Student: The target is a nuclease-like protein from Taylorella equigenitalis: MQKILWIFLFFTPFVAQAETIVCNVVGVFDGDTFKCLTKNKVEEVIRLKGIDAPEKKQPFGNKAKKQLSDLIFGKDVLVNYSEEDIYKRLVGDVLFEGRLINQDMVASGYAWVFRKYNRDKKYLEIEAEARKNHLGIWSQKNPTYPSKFRRSTRKY

The starting design is a 94-residue minibinder: DPEKRRELMEETLEKAEKMGDSELLKELRESLEQVKKYGPNSREYQIYVHVFLSILFWRGLGSSPEFKEAVAEFYELQGGKGNSPLYQAIAKAL

Where do they meet?

Tutor: Binder helix 1 lies against the target's strand residues Thr20, Val22, Lys39 and Asp76. Helix 3 covers target Leu78 and Leu95 and, with helix 4, meets the loop from Glu97 to Leu100. Helix 5 reaches the target's helices around Asp104 and Lys122. All structures and binding effects here are computed, not measured.

Student: Binder Arg6 forms a salt bridge with target Asp76, Ala93 contacts Lys122 and Ile126, and Leu94 grazes Arg99 and Lys122. Would arginine 6 to methionine, alanine 93 to leucine and leucine 94 to phenylalanine strengthen the grip?

Tutor: No, the predicted grip weakens, so the starting design stays. No reliable pose emerges. Losing the salt bridge may contribute.

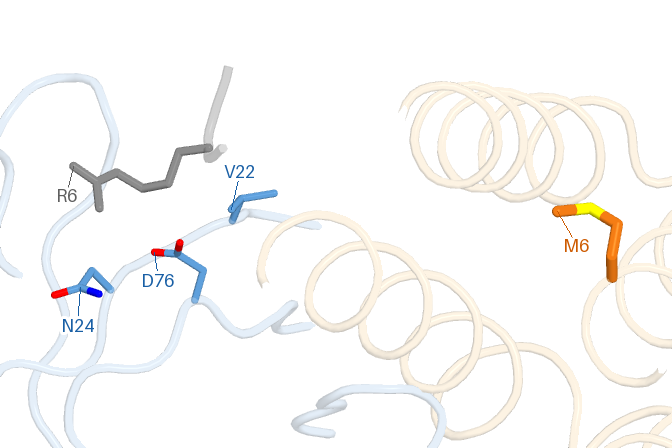
Arginine 6 to methionine, overlaid on the earlier pose, with the old side chain gray, the new orange, and target Val22, Asn24 and Asp76 blue. Only one of the repeated predictions is pictured each time, with dashes for its possible hydrogen bonds; the text counts only contacts that most of the models share.

Student: Binder Glu10 rests on target Val22 and Lys39, Phe57 on Leu95 and Leu100, and Val71 brushes Gly98. Do glutamate 10 to glutamine, phenylalanine 57 to tryptophan and valine 71 to alanine undermine the running best?

Tutor: Yes, they undermine predicted binding and are left behind. The variant's placement is uncertain, so contacts cannot explain why.

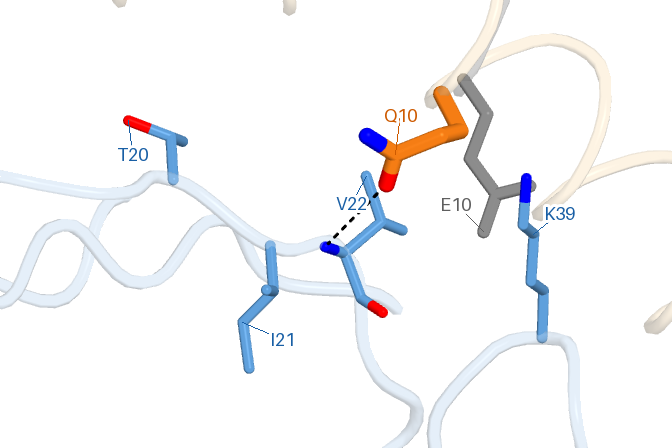
Glutamate 10 to glutamine, near target Val22 and Lys39.

Student: Binder Trp58 spans target Thr20, Leu78, Val79, Asn80 and Leu95. Predict the outcome of tryptophan 58 to isoleucine on complex formation.

Tutor: It is predicted to be strongly favoured, making this the running best. Ile58 keeps only Asn80 and Leu95, while binder His50 gains a hydrogen bond to target Asp76's backbone. A smaller hydrophobic side chain probably lets helix 3 settle better against the strands.

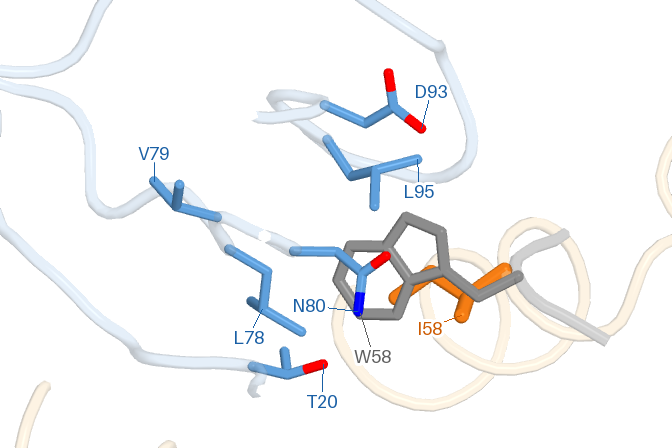
Tryptophan 58 to isoleucine, near target Leu78, Asn80 and Leu95.

Student: Binder Phe67, in helix 4, leans on target Gly98. Would dropping phenylalanine 67 to leucine from the panel mean missing a better binder?

Tutor: No, predicted binding is about the same, so Phe67 stays. Leucine makes no lasting contact, but binder Ser54 gains a hydrogen bond to Gly98's backbone, perhaps compensating.

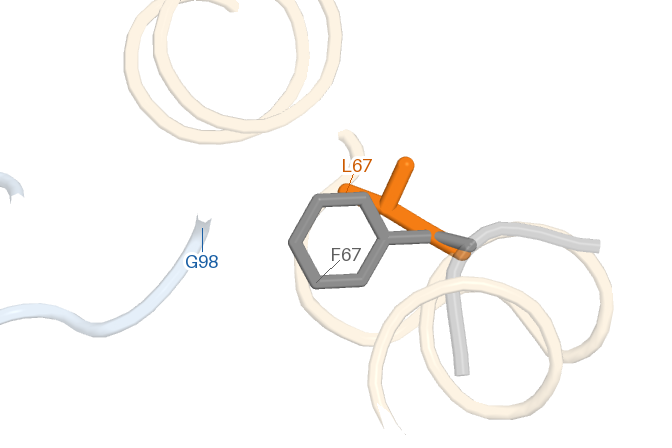
Phenylalanine 67 to leucine, near target Gly98.

Student: Binder Ser54 skims target Leu78 and Leu95 through Gly98, Leu86 meets Ser108, and Ile90 meets Asp104. What do serine 54 to alanine, leucine 86 to asparagine and isoleucine 90 to methionine mean for engagement?

Tutor: Stronger engagement is predicted, and all three carry forward. Ala54 nestles against target Leu78 and Leu95, Met90 reaches Arg99 as well as Asp104, and Asn86 only grazes Leu71. Binder His50 loses its bond to Asp76. Alanine may suit those leucines better than a polar hydroxyl does, though its contribution isn't isolated.

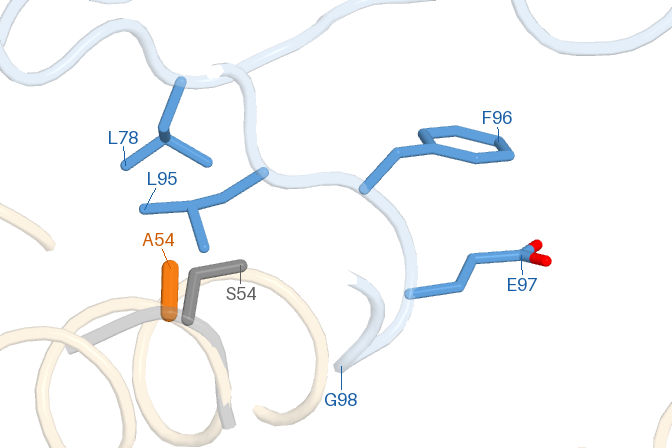
Serine 54 to alanine, near target Leu78 and Leu95.

Student: Binder Glu3 has no regular partner, Leu13 touches target Thr20 and Leu78, and Ile58 touches Asn80 and Leu95. Are glutamate 3 to lysine, leucine 13 to isoleucine and isoleucine 58 to valine an upgrade?

Tutor: No, a large predicted downgrade, with no dependable pose. Reshaping one hydrophobic contact while shortening another may spoil the fit.

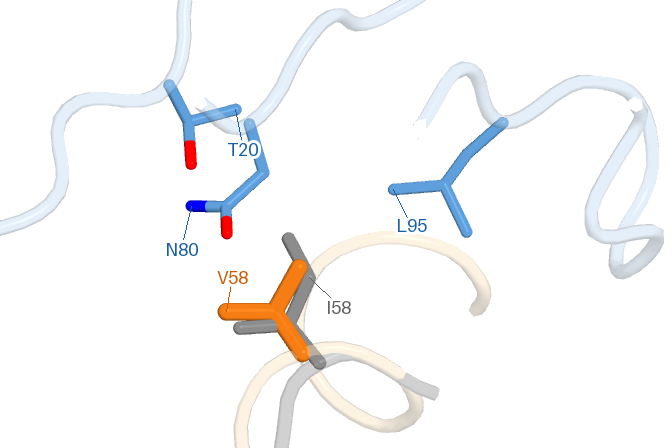
Isoleucine 58 to valine, near target Thr20, Asn80 and Leu95.

Student: Binder Glu3 remains free, with Glu10 on target Val22 and Lys39, and Phe57 on Leu95 and Leu100. Would glutamate 3 to aspartate, glutamate 10 to aspartate and phenylalanine 57 to tyrosine strengthen the grip?

Tutor: No, modelled binding stays roughly where it was, and none is kept. Positions 10 and 57 retain their partners. Asp3 forms a salt bridge with target Lys41, but binder Arg6 also nears that lysine, so repulsion may cancel the gain.

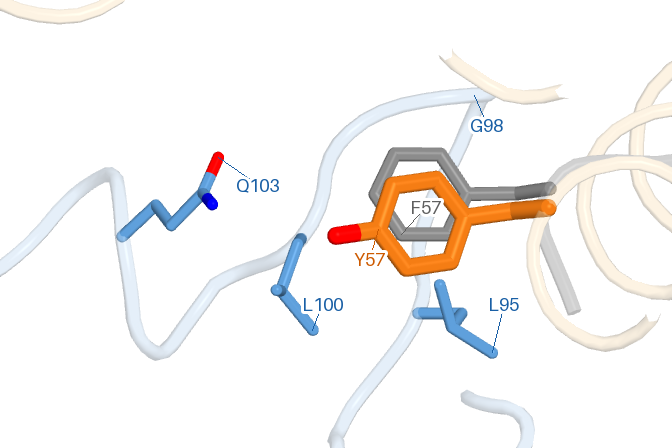
Phenylalanine 57 to tyrosine, near target Leu95 and Leu100.

Student: Binder Arg6 contacts target Asn24 and Asp76, Glu17 brushes Thr20, and Val71 rests on Gly98. Do arginine 6 to tryptophan, glutamate 17 to leucine and valine 71 to proline undermine the running best?

Tutor: Yes, severely, in the prediction. Trp6 spreads across target Val22 through Asn24 and Leu37 through Lys39, but the Asp76 salt bridge goes. Leu17 has no steady partner. Pro71 still touches Gly98, while binder Phe67 no longer does. The lost charge and a proline straining helix 4 are both plausible causes.

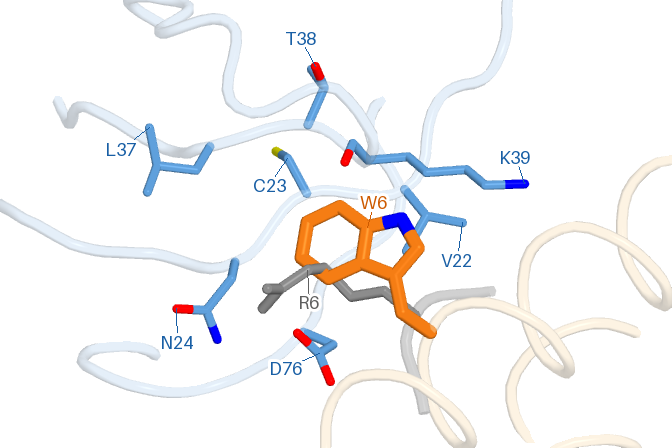
Arginine 6 to tryptophan, near target Asn24, Leu37 and Asp76.

Student: Binder Met9 covers target Val22 and Asp76, Glu10 covers Val22 and Lys39, and Leu13 covers Thr20 and Leu78. How do methionine 9 to arginine, glutamate 10 to tryptophan and leucine 13 to glutamine affect complex formation?

Tutor: It is predicted to be strongly disfavoured, without a trustworthy pose. Polar residues at 9 and 13 probably disrupt helix 1's hydrophobic face, and tryptophan may crowd it.

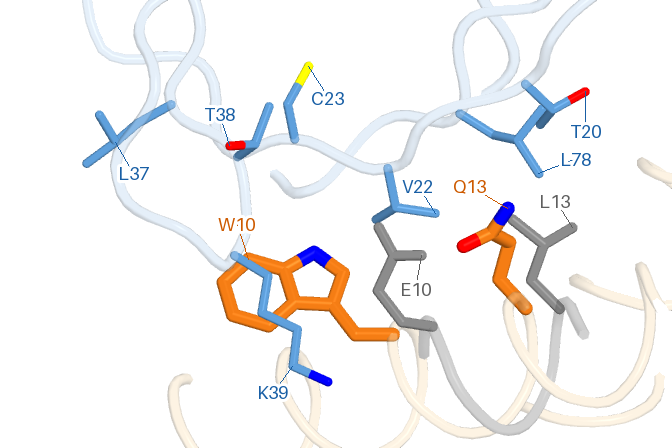
Glutamate 10 to tryptophan and leucine 13 to glutamine, near target Thr20, Val22 and Lys39.

Student: Binder Ile58 sits on target Asn80 and Leu95. I'm tempted to drop isoleucine 58 to leucine. Would I miss a better binder?

Tutor: No, it is expected to bind about the same, so Ile58 stays. Leucine keeps both contacts, suggesting that size matters more here than branching.

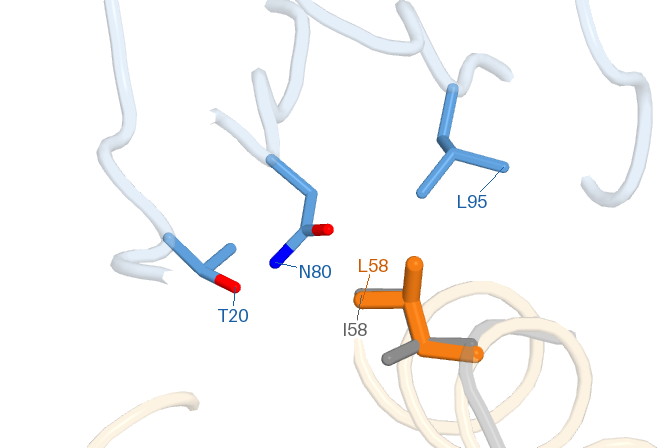
Isoleucine 58 to leucine, near target Asn80 and Leu95.

Student: Binder Arg5 and Arg6 both pair with target Asp76, and binder Gln78 hydrogen-bonds to target Glu97. Predict engagement after arginine 5 to lysine, arginine 6 to asparagine and glutamine 78 to leucine.

Tutor: Much weaker engagement is expected. Lys5 keeps its salt bridge, but Asn6 only skims target Lys39 and Asp76, and the new leucine scarcely reaches Glu97. Depriving both acidic residues of a polar partner is the likely cost.

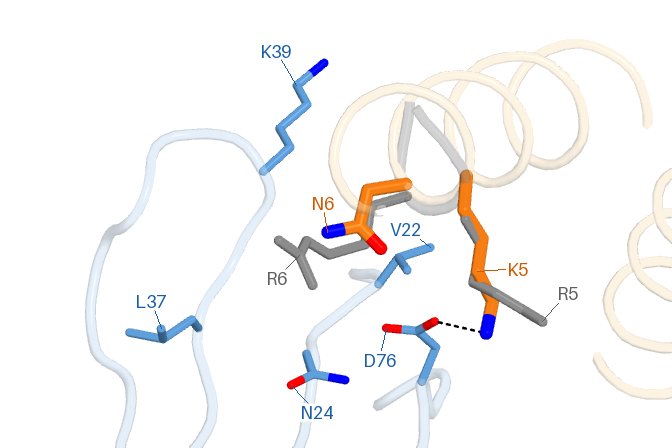
Arginine 6 to asparagine and arginine 5 to lysine, near target Lys39 and Asp76.

Student: In binder helix 5, Ala89 and Lys92 now lack steady partners, and Ala93 grazes target Ala107. Are alanine 89 to leucine, lysine 92 to arginine and alanine 93 to threonine an upgrade?

Tutor: Yes, a predicted upgrade, and the new running best. The pose shifts. Leu89 lies against target Asp104, Ala107 and Ser108, and both its backbone and Thr93 hydrogen-bond to target Arg99. Arg92 brushes Ala107 and Leu135. Together they seem to anchor a loosely engaged stretch of helix.

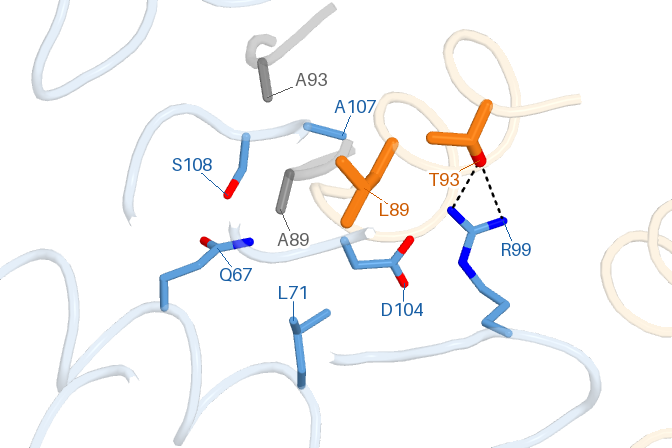
Alanine 89 to leucine and alanine 93 to threonine, near target Arg99, Asp104 and Ala107, with the old binder overlaid on the new pose.

Student: Binder Glu3 is free, Val71 meets target Gly98, and Met90 meets Arg99. Would glutamate 3 to tyrosine, valine 71 to serine and methionine 90 to glutamine strengthen the grip?

Tutor: No, the modelled grip weakens. The pose moves, Tyr3 finds no partner, and Ser71 and Gln90 make only glancing contacts. Binder His50 loses target Leu78 and its bond to Glu97. Making two hydrophobic contacts polar probably loosens the hold on the loop.

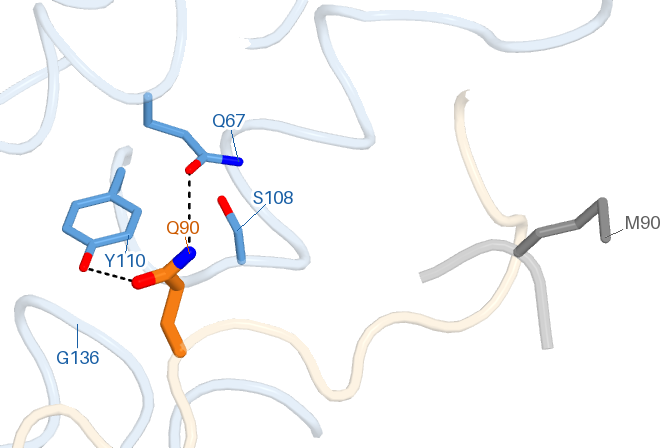
Methionine 90 to glutamine, near target Gln67 and Ser108, with the old binder overlaid on the new pose.

Student: Binder Met9 touches target Val22 and Asp76. His50 touches target Leu78 and Phe96 and bonds to Glu97's backbone, while Leu89 holds Arg99 and the Ala107 patch. Do methionine 9 to lysine, histidine 50 to tyrosine and leucine 89 to histidine undermine that?

Tutor: Yes, predicted binding falls sharply, and no convincing pose remains. Polarity at 9 or 89, or bulk at 50, could be responsible.

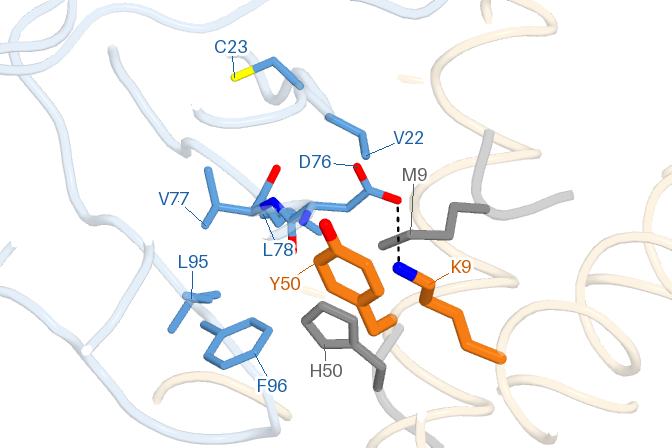
Histidine 50 to tyrosine and methionine 9 to lysine, near target Val22, Asp76 and Leu78.

Student: Binder Glu10 meets target Val22 and Lys39, Glu17 skims Thr20, and Leu53 rests on Gly98. Predict complex formation with glutamate 10 to aspartate, glutamate 17 to aspartate and leucine 53 to methionine.

Tutor: It is predicted to be disfavoured. Asp10 keeps its partners, Asp17 has none, and Met53 adds target Glu97, so contacts explain little. Aspartate's poor helix-forming tendency might matter, although Asp10 also appears in an earlier neutral variant.

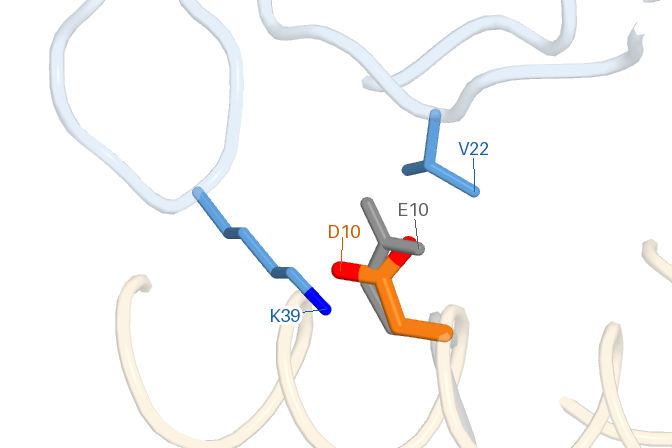
Glutamate 10 to aspartate, near target Val22 and Lys39.

Student: Binder His50 and Gln78 both hydrogen-bond to target Glu97, and Phe57 covers Leu95 and Leu100. Would dropping histidine 50 to alanine, phenylalanine 57 to valine and glutamine 78 to lysine mean missing a better binder?

Tutor: Yes, keep them; predicted binding improves, giving a new running best. Binder Lys78 forms a salt bridge with Glu97, Ala50 still touches that glutamate, and Val57 retains Leu95. Elsewhere, binder Leu94 gains a backbone hydrogen bond to target Lys122, while Phe67 and Val71 ease off Gly98. The charge pair may help, as may a slimmer helix 3, but their effects can't be separated.

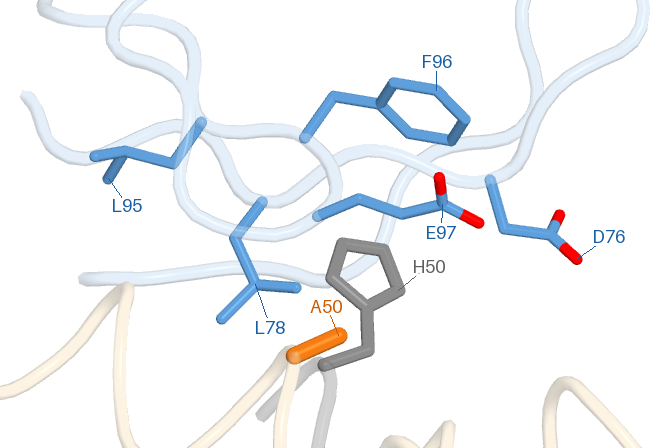
Histidine 50 to alanine, near target Leu78, Phe96 and Glu97.

Student: Binder Leu13 touches target Thr20 and Leu78, Leu89 holds Arg99 and the Ala107 patch, and Met90 leans on Arg99. What do leucine 13 to proline, leucine 89 to threonine and methionine 90 to lysine mean for engagement?

Tutor: Far weaker engagement is predicted, with no reliable placement. Proline may break helix 1, threonine offers less hydrophobic surface, and lysine could repel target Arg99.

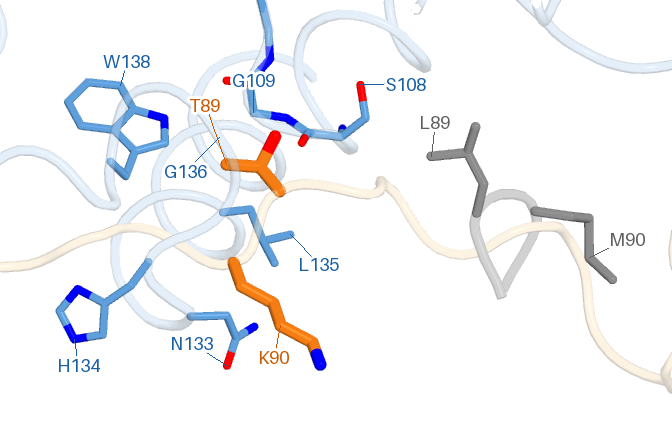
Leucine 89 to threonine and methionine 90 to lysine, overlaid on the earlier pose, near target Ser108, Tyr110 and Leu135.

Student: Binder Glu10 still meets target Val22 and Lys39, Phe67 just brushes Gly98, and Gly82 sits in a loop without a partner. Are glutamate 10 to isoleucine, phenylalanine 67 to tyrosine and glycine 82 to lysine an upgrade?

Tutor: Yes, a predicted upgrade, and all are kept. Ile10 holds the same partners, Tyr67 hydrogen-bonds to Gly98's backbone, and Lys82 stays free, though binder Thr93 loses its bond to target Arg99. Isoleucine plausibly suits hydrophobic Val22, and tyrosine's hydroxyl suits exposed backbone, but neither is isolated.

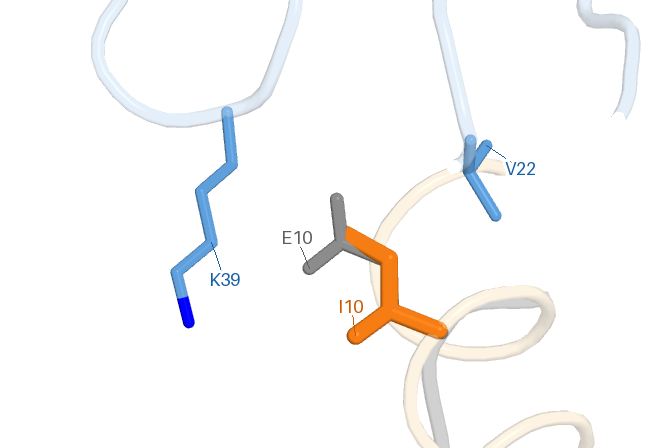
Glutamate 10 to isoleucine, near target Val22 and Lys39.

Student: Which design is best overall?

Tutor: That variant, with a confidently modelled interface and far better predicted binding than the start: DPEKRRELMIETLEKAEKMGDSELLKELRESLEQVKKYGPNSREYQIYVAVFLAILVIRGLGSSPEYKEAVAEFYELKGGKKNSPNYQLMARTL

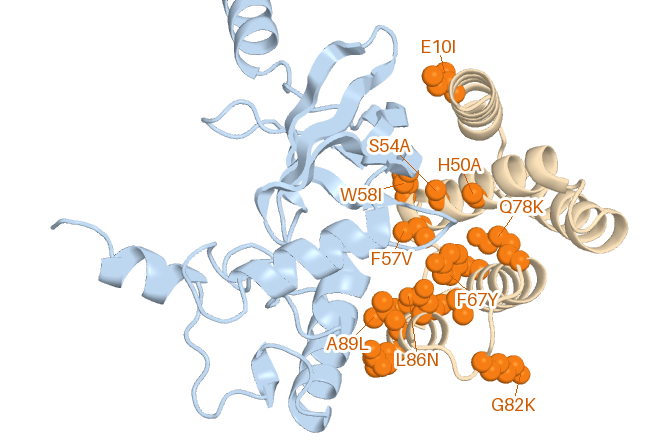
The final complex, with the target pale blue, the binder pale orange and side chains that differ from the start as orange spheres.

Student: So what does this target want from a binder?

Tutor: The predictions favour positive charges facing the target's acids: binder Arg5 and Arg6 for Asp76, and Lys78 for Glu97. They favour hydrophobic binder residues at 9, 10 and 13 over target Thr20 and Val22. Helix 3 fares best with a compact nonpolar face of Ala50, Leu53, Ala54, Val57 and Ile58 against target Leu95 and the adjoining loop. The clearest single lesson is isoleucine or leucine instead of tryptophan at 58.

Binder Tyr67 supplies a hydrogen bond to target Gly98, while hydrophobic Leu89 and Met90 hold helix 5 near target Ala107 and Arg99. The predictions argue against losing Arg6, putting proline in these helices, or making positions 9, 13, 89 and 90 polar, though each warning rests on changes made in combination.